Designing an antibody against a LuxR family regulator

One arginine on a helix of the target, a LuxR family regulatory protein from Actinomycetes, is approached by loops from both chains of the starting antibody Fv.

The target sequence, which may be just one domain of the protein: MLTTRELRIAELAARGLSNQEIGERLGLPSRTVGACLYRIFSRLGVTARAQLGEALKEHVAPAPAACVV

The starting design: VH: QVQLVQSGAEVKKPGSSVKVSCKVSGGSFSNRTINWVRQAPGQGLEWMGRINTLFDLTNYAQKFQGRVTITADESTSTAYMELSSLRSEDTAVYYCAREGRLGWLDIWGQGTMVTVSS VL: DIQMTQSPSSLSASVGDRVTITCQASQDIDDVLNWYQHKPGKAPNLLISDASKLRTGVPSRFSGSGSGTHFTFTISSLQPEDIATYYCQHDGYLLRLTFGQGTKLEIK

Folding the sequences together gives this model.
């Protein structure tokens, strides 16, 4: 289950934004985005950005916990 | 300068299908998301769906699920939206819009009028 | 899908007036809400992103605020060129977008 922040990062990545572009949009360092995506991949059971879109279609509503640096 | 050029107006009968094209010129087509939005006369903007050309991933609005198909042809830098089982309420102007660098709908086509009448 | 409800559906105001439009989301969308201006015969134009961020080149009389389920769009001093329909728009709920029904703004 993804947090609200994790879900937003994953959705932007599924739309093709780079770590830098996601960071620019969300006000986060690109390194932080990369760390969050690494954890998101593990939690969704995926190994590549190309798999995020389909994995997100099956995901339920986010939990209140947030991704931290 | 990026431009989105759409196919011309169409008149269709109920029960038929329409396929609208959206050619991207003056910029990148690859790894960009193309969205389709319509506006029926006197109505607001209504998102129909999108395609991400990098991942070949489609997402459709629930209302159009099963009737809409969005595709892309990288060789011609053209996206397509096909709407089937047309009804009179599908009469609208159909727009394509490309997501810009940060994912907002920054660049829009000129619109394609589709009229559905018996 | 998330539903976006705008108020009012239409309004008339005088040049120089402060104009306020609201948008309510059917569930918490954090600050993921954009405001578009749409004039007849033209493509929609993004004015405000992520609830409150004014886009480059957009006049400072436009502003936005809010988070969660309730959002406000304001024109501080209405100008004749601001005649348009304004839409709130949520992008990013399970990779789907939603527009509000729009607010038609006219000058008295």
């Amino acid at each position: 289950m993804l947090t609200t922040r994790e879900l937003r990062i994953a959705e932007l990545a599924a739309r093709g934004l780079s770590n830098q572009e996601i960071g620019e949009r969300l006000g986060l360092p690109s390194r932080t985005v990369g760390a969050c995506l690494y954890r998101i991949f593990s939690r969704l059971g995926v190994t590549a950005r190309a798999q995020l879109g389909e994995a997100l279609k099956e995901h339920v509503a986010p939990a209140p916990a947030a991704c931290v640096v | 300068q990026v431009q989105l050029v759409q196919s011309g107006a169409e008149v269709k009968k109920p029960g038929s299908s329409v396929k609208v094209s959206c050619k991207v010129s003056g910029g990148s087509f690859s790894n960009r998301t193309i969205n389709w939005v319509r506006q029926a006369p006197g109505q607001g903007l209504e998102w129909m769906g999108r395609i991400n050309t990098l991942f070949d991933l489609t997402n459709y609005a629930q209302k159009f699920q099963g009737r809409v198909t969005i595709t892309a042809d990288e060789s011609t830098s053209t996206a397509y939206m096909e709407l089937s089982s047309l009804r009179s309420e599908d009469t609208a102007v159909y727009y394509c819009a490309r997501e810009g660098r940060l994912g907002w709908l920054d660049i829009w086509g000129q619109g394609t009028m589709v009229t559905v009448s018996s | 899908d998330i539903q976006m409800t705008q108020s009012p559906s239409s309004l008339s105001a005088s040049v120089g007036d402060r104009v306020t439009i609201t948008c309510q989301a059917s569930q918490d969308i954090d600050d993921v809400l954009n405001w578009y201006q749409h004039k007849p015969g033209k493509a929609p134009n993004l004015l405000i992103s992520d609830a409150s961020k004014l886009r480059t080149g957009v006049p400072s009389r436009f502003s936005g605020s809010g988070s969660g389920t309730h959002f406000t769009f304001t024109i501080s001093s209405l100008q004749p060129e601001d005649i348009a329909t304004y839409y709130c728009q949520h992008d990013g709920y399970l990779l789907r977008l939603t527009f509000g029904q729009g607010t038609k703004l006219e000058i008295k």

Nothing here is measured in a laboratory: the structures are computed, and each effect is judged from how a model rates the interface. Numbering runs sequentially along each chain. Antibody residues are marked VH or VL, and unmarked residues belong to the target.

That arginine is Arg15, which forms salt bridges with VH Glu99 and VL Asp91. Around it lie more charged residues, including Arg8, Glu11, Glu21, Glu24 and Arg25. Each variant is built on, and compared with, the working design, meaning the best so far.

Q: What does VH Phe55Met + Leu57Thr do?

A: Predicted binding is essentially unchanged, and the working design stays. Methionine lies against Arg49 and Ala50 as phenylalanine did, trading Ala14 for Gly16. The shorter threonine loses leucine's contact with Gly53, and the VH Thr58 backbone lets go of Lys57. A flexible hydrophobic side chain seems an acceptable substitute for the ring.

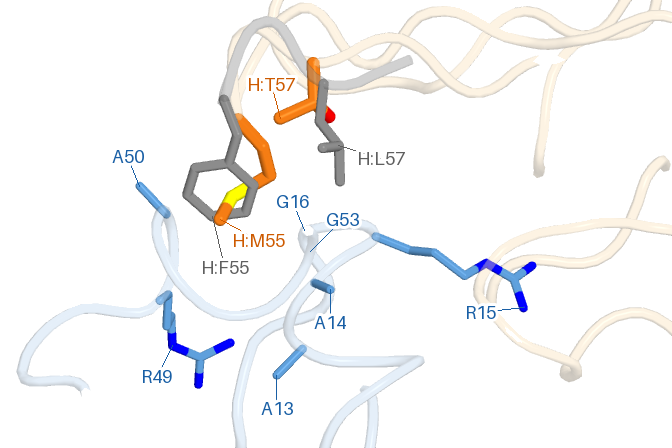
VH Phe55Met + Leu57Thr near Ala14, Arg49, Ala50 and Gly53, with old side chains gray, new ones orange and target residues blue. Only one of the repeated predictions is pictured each time, with dashes for its possible hydrogen bonds; the text follows the consensus of the predictions, so the two can differ.

Q: What about VH Glu99Arg + Arg101Pro?

A: Predicted affinity falls sharply, and the model cannot place the antibody reliably. VH Glu99 paired with Arg15, and VH Arg101 with Glu24. The mutations remove both charge pairs and put a positive charge where Arg15 would probably repel it.

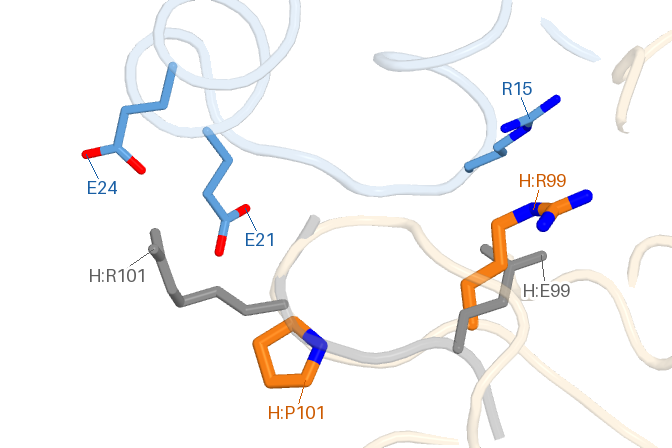
VH Glu99Arg + Arg101Pro with Arg15, Glu21 and Glu24.

Q: How does VH Glu99Trp + VL Leu94Asn fare?

A: Predicted binding is greatly reduced, with no dependable docking. Tryptophan cannot replace the salt bridge to Arg15. VL Leu94 bonded to Glu11 through its backbone, which asparagine retains, so the missing acid is the likelier cause.

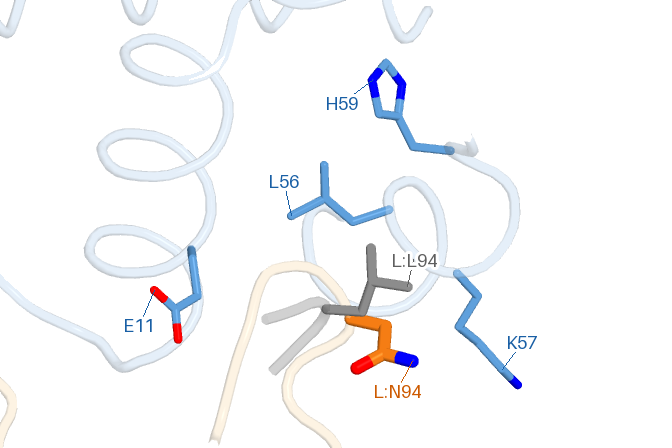
VL Leu94Asn with Glu11, Leu56 and Lys57.

Q: What follows from VH Phe55Thr + Asn59Gln + VL Leu95Asn?

A: Predicted affinity falls. VL Leu95 nestled among Glu11, Ala14, Arg15, Gly53 and Leu56, whereas the polar asparagine makes no lasting contact. VH Thr55 reaches only Ala50, and VH Gln59 loses a faint contact with Lys57. Despite some new packing by neighbouring VL residues, shedding so much hydrophobic surface plausibly explains the decline.

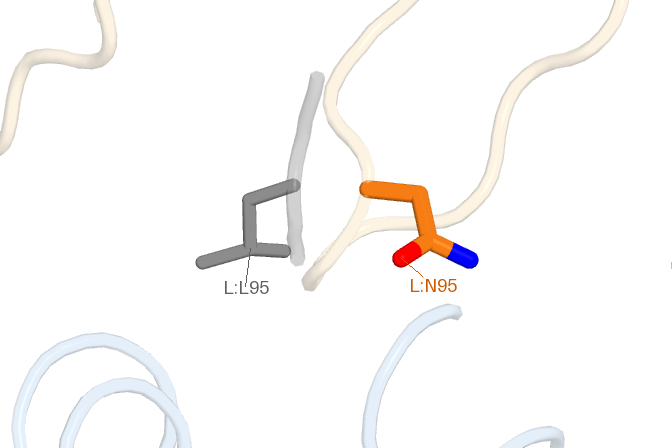
VL Leu95Asn, with the old binder laid onto the new pose and no target residue near enough to draw.

Q: What happens with VL Asp50Trp + Leu94Tyr?

A: Predicted binding is much reduced, and the arrangement of the complex becomes uncertain. VL Asp50 formed a salt bridge with Arg8, which tryptophan cannot do. Tyrosine may also be too bulky beside Glu11, and the two effects cannot be separated.

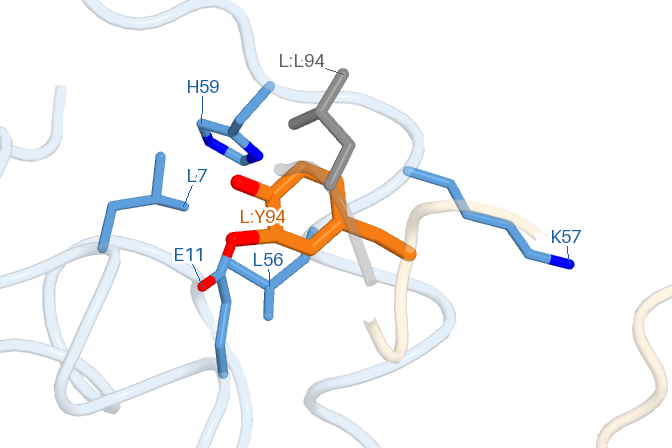
VL Leu94Tyr with Leu7, Glu11, Leu56 and Lys57.

Q: And VH Asn52Leu + Arg101Pro + VL Val32Glu?

A: Predicted affinity falls steeply, leaving no trustworthy structure. VH Asn52 hydrogen-bonded to the Arg15 backbone, and VL Val32 rested against Arg8. Proline again removes the partner of Glu24 and may distort CDR-H3, making it a suspect, though not an isolated one.

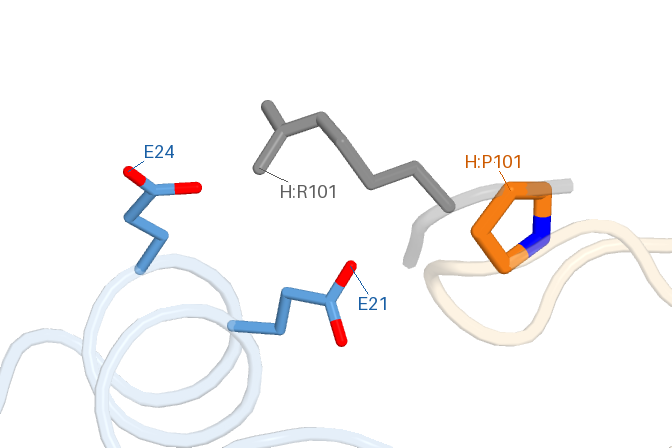
VH Arg101Pro with Glu21 and Glu24.

Q: What is the effect of VH Leu102Gly + Trp104Tyr?

A: Predicted binding is strongly reduced, and no convincing complex emerges. VH Leu102 lay along Glu21 and Glu24, while VH Trp104 covered Arg25. Long charged side chains have hydrocarbon stems that offer packing surface, and these smaller replacements probably cover less of it. Glycine may also loosen the loop.

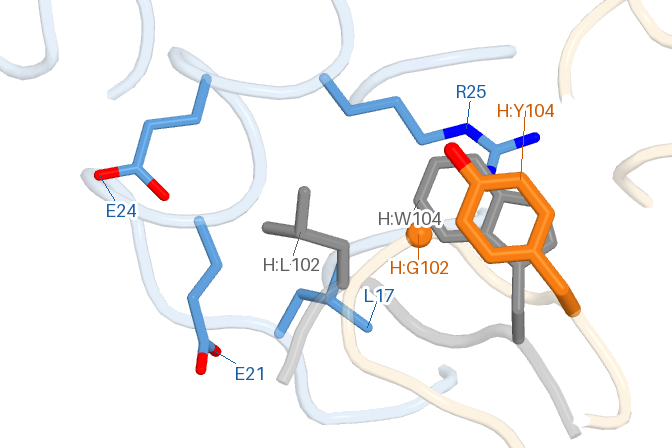
VH Leu102Gly + Trp104Tyr with Leu17, Glu21, Glu24 and Arg25.

Q: Where does VH Asn52Ile + Leu57Phe lead?

A: Predicted binding is improved, and this becomes the working design. Isoleucine exchanges a hydrogen bond to the Arg15 backbone for packing against that residue. Phenylalanine extends leucine's contact with Gly53 to Glu54 and Lys57. The broader nonpolar coverage appears to outweigh both the lost bond and a lost salt bridge between VL Asp91 and Arg25, though neither mutation can be credited alone.

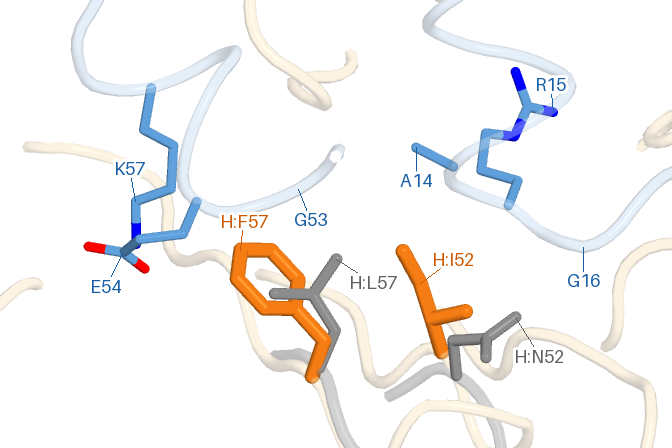
VH Asn52Ile + Leu57Phe with Arg15, Gly53, Glu54 and Lys57.

Q: What comes of VH Ile34Ser + VL Tyr93Val + Leu94Ile?

A: Predicted affinity rises, and these mutations join the working design. VL Tyr93 only grazed Glu11, but valine bonds to it through the backbone. VL Ile94 keeps its own backbone bond to Glu11 and leans on Leu7, Leu56 and Lys57 instead of Val60. VH position 34 has no steady target contact before or after, although nearby VH Arg32 gains a salt bridge with Glu21. The loops may simply be seated better.

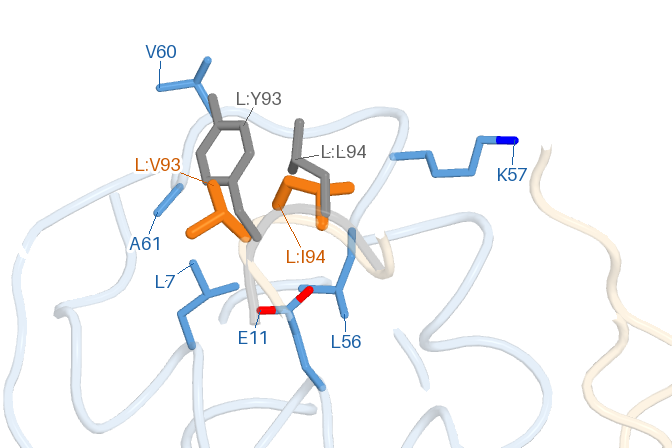
VL Tyr93Val + Leu94Ile with Leu7, Glu11, Leu56, Lys57 and Val60.

Q: What does VH Gly103Tyr + VL Asp50Gln do?

A: Predicted affinity falls a long way. Tyrosine keeps glycine's backbone bond to Arg15 and adds contacts with Leu17, Glu21 and Arg25. However, neutral glutamine gives up the salt bridges that VL Asp50 makes with Arg8 and Arg25 in the working design, and VH Arg32 loses Glu21. The new contacts apparently cannot make up for the missing charge pairs.

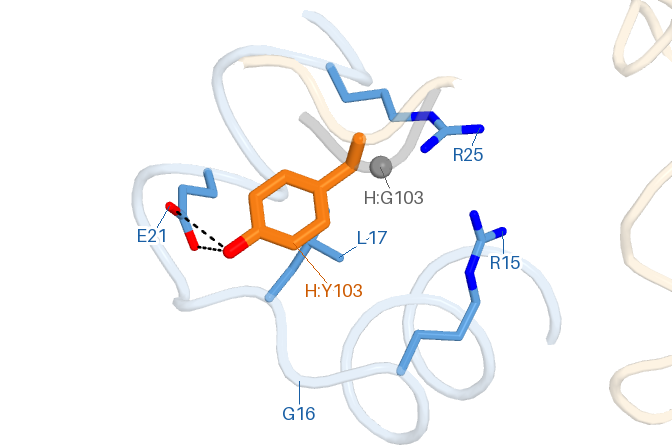
VH Gly103Tyr with Arg15, Leu17, Glu21 and Arg25.

Q: How does VH Arg50Tyr + Gly103Gln turn out?

A: Predicted binding is greatly reduced, and the antibody finds no reliable placement. VH Arg50 sat close to the like-charged Arg15, so removing it might have been expected to help, and the contacts do not explain the result. Perhaps a side chain at VH position 103 disturbs the loop, or the arginine has a structural role.

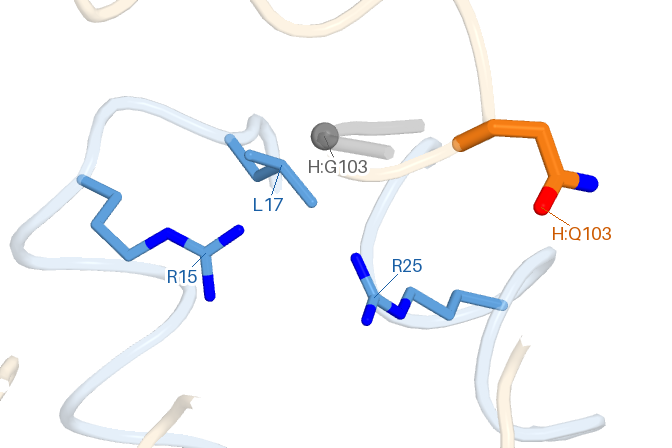
VH Gly103Gln, laid onto the earlier design's pose, with Arg15, Leu17 and Arg25.

Q: What about VH Thr33Val + VL Ile94Ala?

A: Predicted binding is about unchanged, so neither mutation is kept. Valine, similar in shape to threonine, still rests on Arg15. Alanine loses Leu7 and Leu56 but keeps Lys57 and the backbone bond to Glu11. This suggests the backbone matters more than a large side chain at VL position 94, although new packing by VH Arg32 and VH Arg101 may compensate.

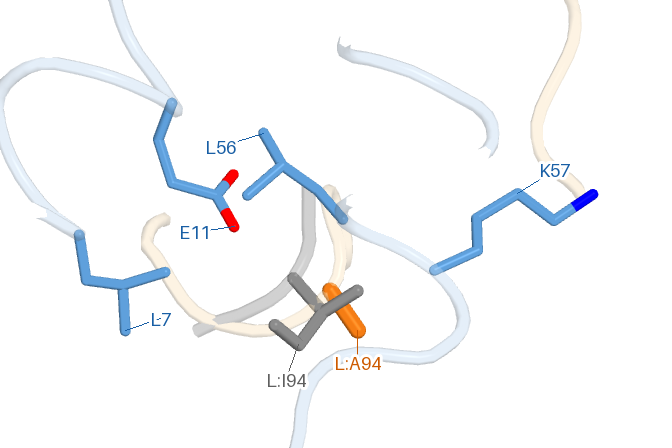
VL Ile94Ala with Leu7, Glu11, Leu56 and Lys57.

Q: What follows from VH Arg32Ala + Arg101Trp + VL Asp91Glu?

A: Predicted affinity falls heavily. Alanine abandons the salt bridge to Glu21, and tryptophan merely brushes Glu24, the former partner of VH Arg101. The longer VL Glu91 reaches Arg25 as well as Arg15, but VL Asp50 loses Arg25 and VL Asp30 loses Arg8. Leaving both target glutamates without their arginines is a likely cost.

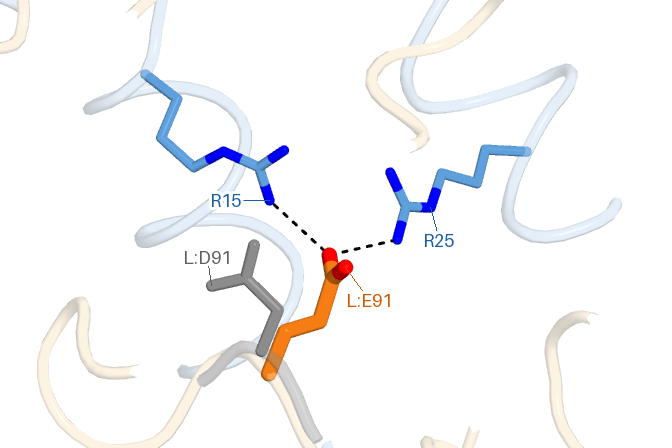
VL Asp91Glu with Arg15 and Arg25.

Q: What happens with VH Gly103Asn + VL Asp91Ser?

A: Predicted binding is severely reduced, with no credible binding geometry. Both original residues held Arg15, glycine through a backbone bond and aspartate through a salt bridge. Serine lacks the charge, and asparagine may alter the loop's shape.

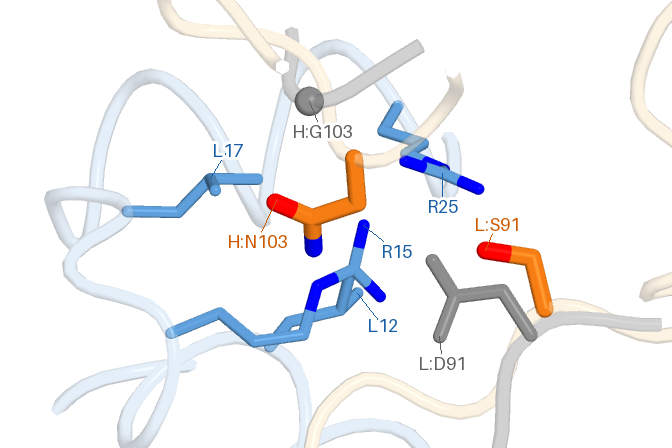
VH Gly103Asn + VL Asp91Ser, laid onto the earlier design's pose, with Arg15, Leu17 and Arg25.

Q: And VH Phe55Leu + Phe57Lys + Trp104Gln?

A: Predicted affinity falls sharply, and the model settles on no clear complex. The original rings covered the Ala14 and Ala50 patch, the helix around Gly53, and Arg25, respectively. All that aromatic surface goes at once, and the new lysine may be repelled by Lys57.

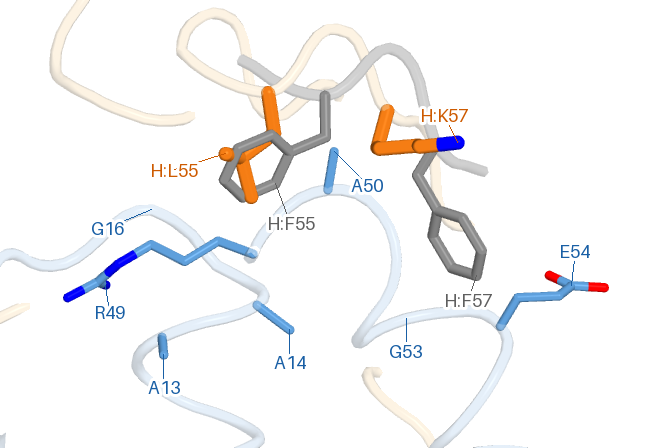
VH Phe55Leu + Phe57Lys with Ala14, Arg49, Ala50, Gly53 and Glu54.

The best design overall carries VH Ile34Ser + Asn52Ile + Leu57Phe + VL Tyr93Val + Leu94Ile. Its predicted binding is greatly improved over the start, though the modelled interface is only moderately certain.

Its sequence: VH: QVQLVQSGAEVKKPGSSVKVSCKVSGGSFSNRTSNWVRQAPGQGLEWMGRIITLFDFTNYAQKFQGRVTITADESTSTAYMELSSLRSEDTAVYYCAREGRLGWLDIWGQGTMVTVSS VL: DIQMTQSPSSLSASVGDRVTITCQASQDIDDVLNWYQHKPGKAPNLLISDASKLRTGVPSRFSGSGSGTHFTFTISSLQPEDIATYYCQHDGVILRLTFGQGTKLEIK

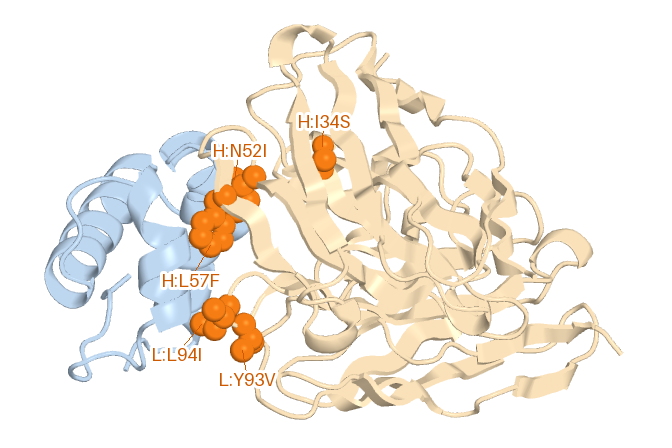
The whole final complex, with the target pale blue, the binder pale orange and side chains that differ from the start as orange spheres.

Since mutations always come in groups, the lessons for single positions are inferences. The predictions favor matching the target's charges: acids at VH 99 and VL 91 for Arg15, aspartate at VL 50 for Arg8 and Arg25, and arginines at VH 32 and 101 for Glu21 and Glu24. They also favor nonpolar cover, with isoleucine at VH 52 against Arg15, phenylalanine at VH 57 over Gly53, phenylalanine or methionine at VH 55, leucine at VH 102 and VL 95, and tryptophan at VH 104. Glu11 is held by the CDR-L3 backbone, where valine at VL 93 and isoleucine or alanine at VL 94 are compatible.

The predictions argue against removing those charges, putting proline at VH 101, replacing the glycine at VH 103, or stripping several hydrophobic side chains from the interface together.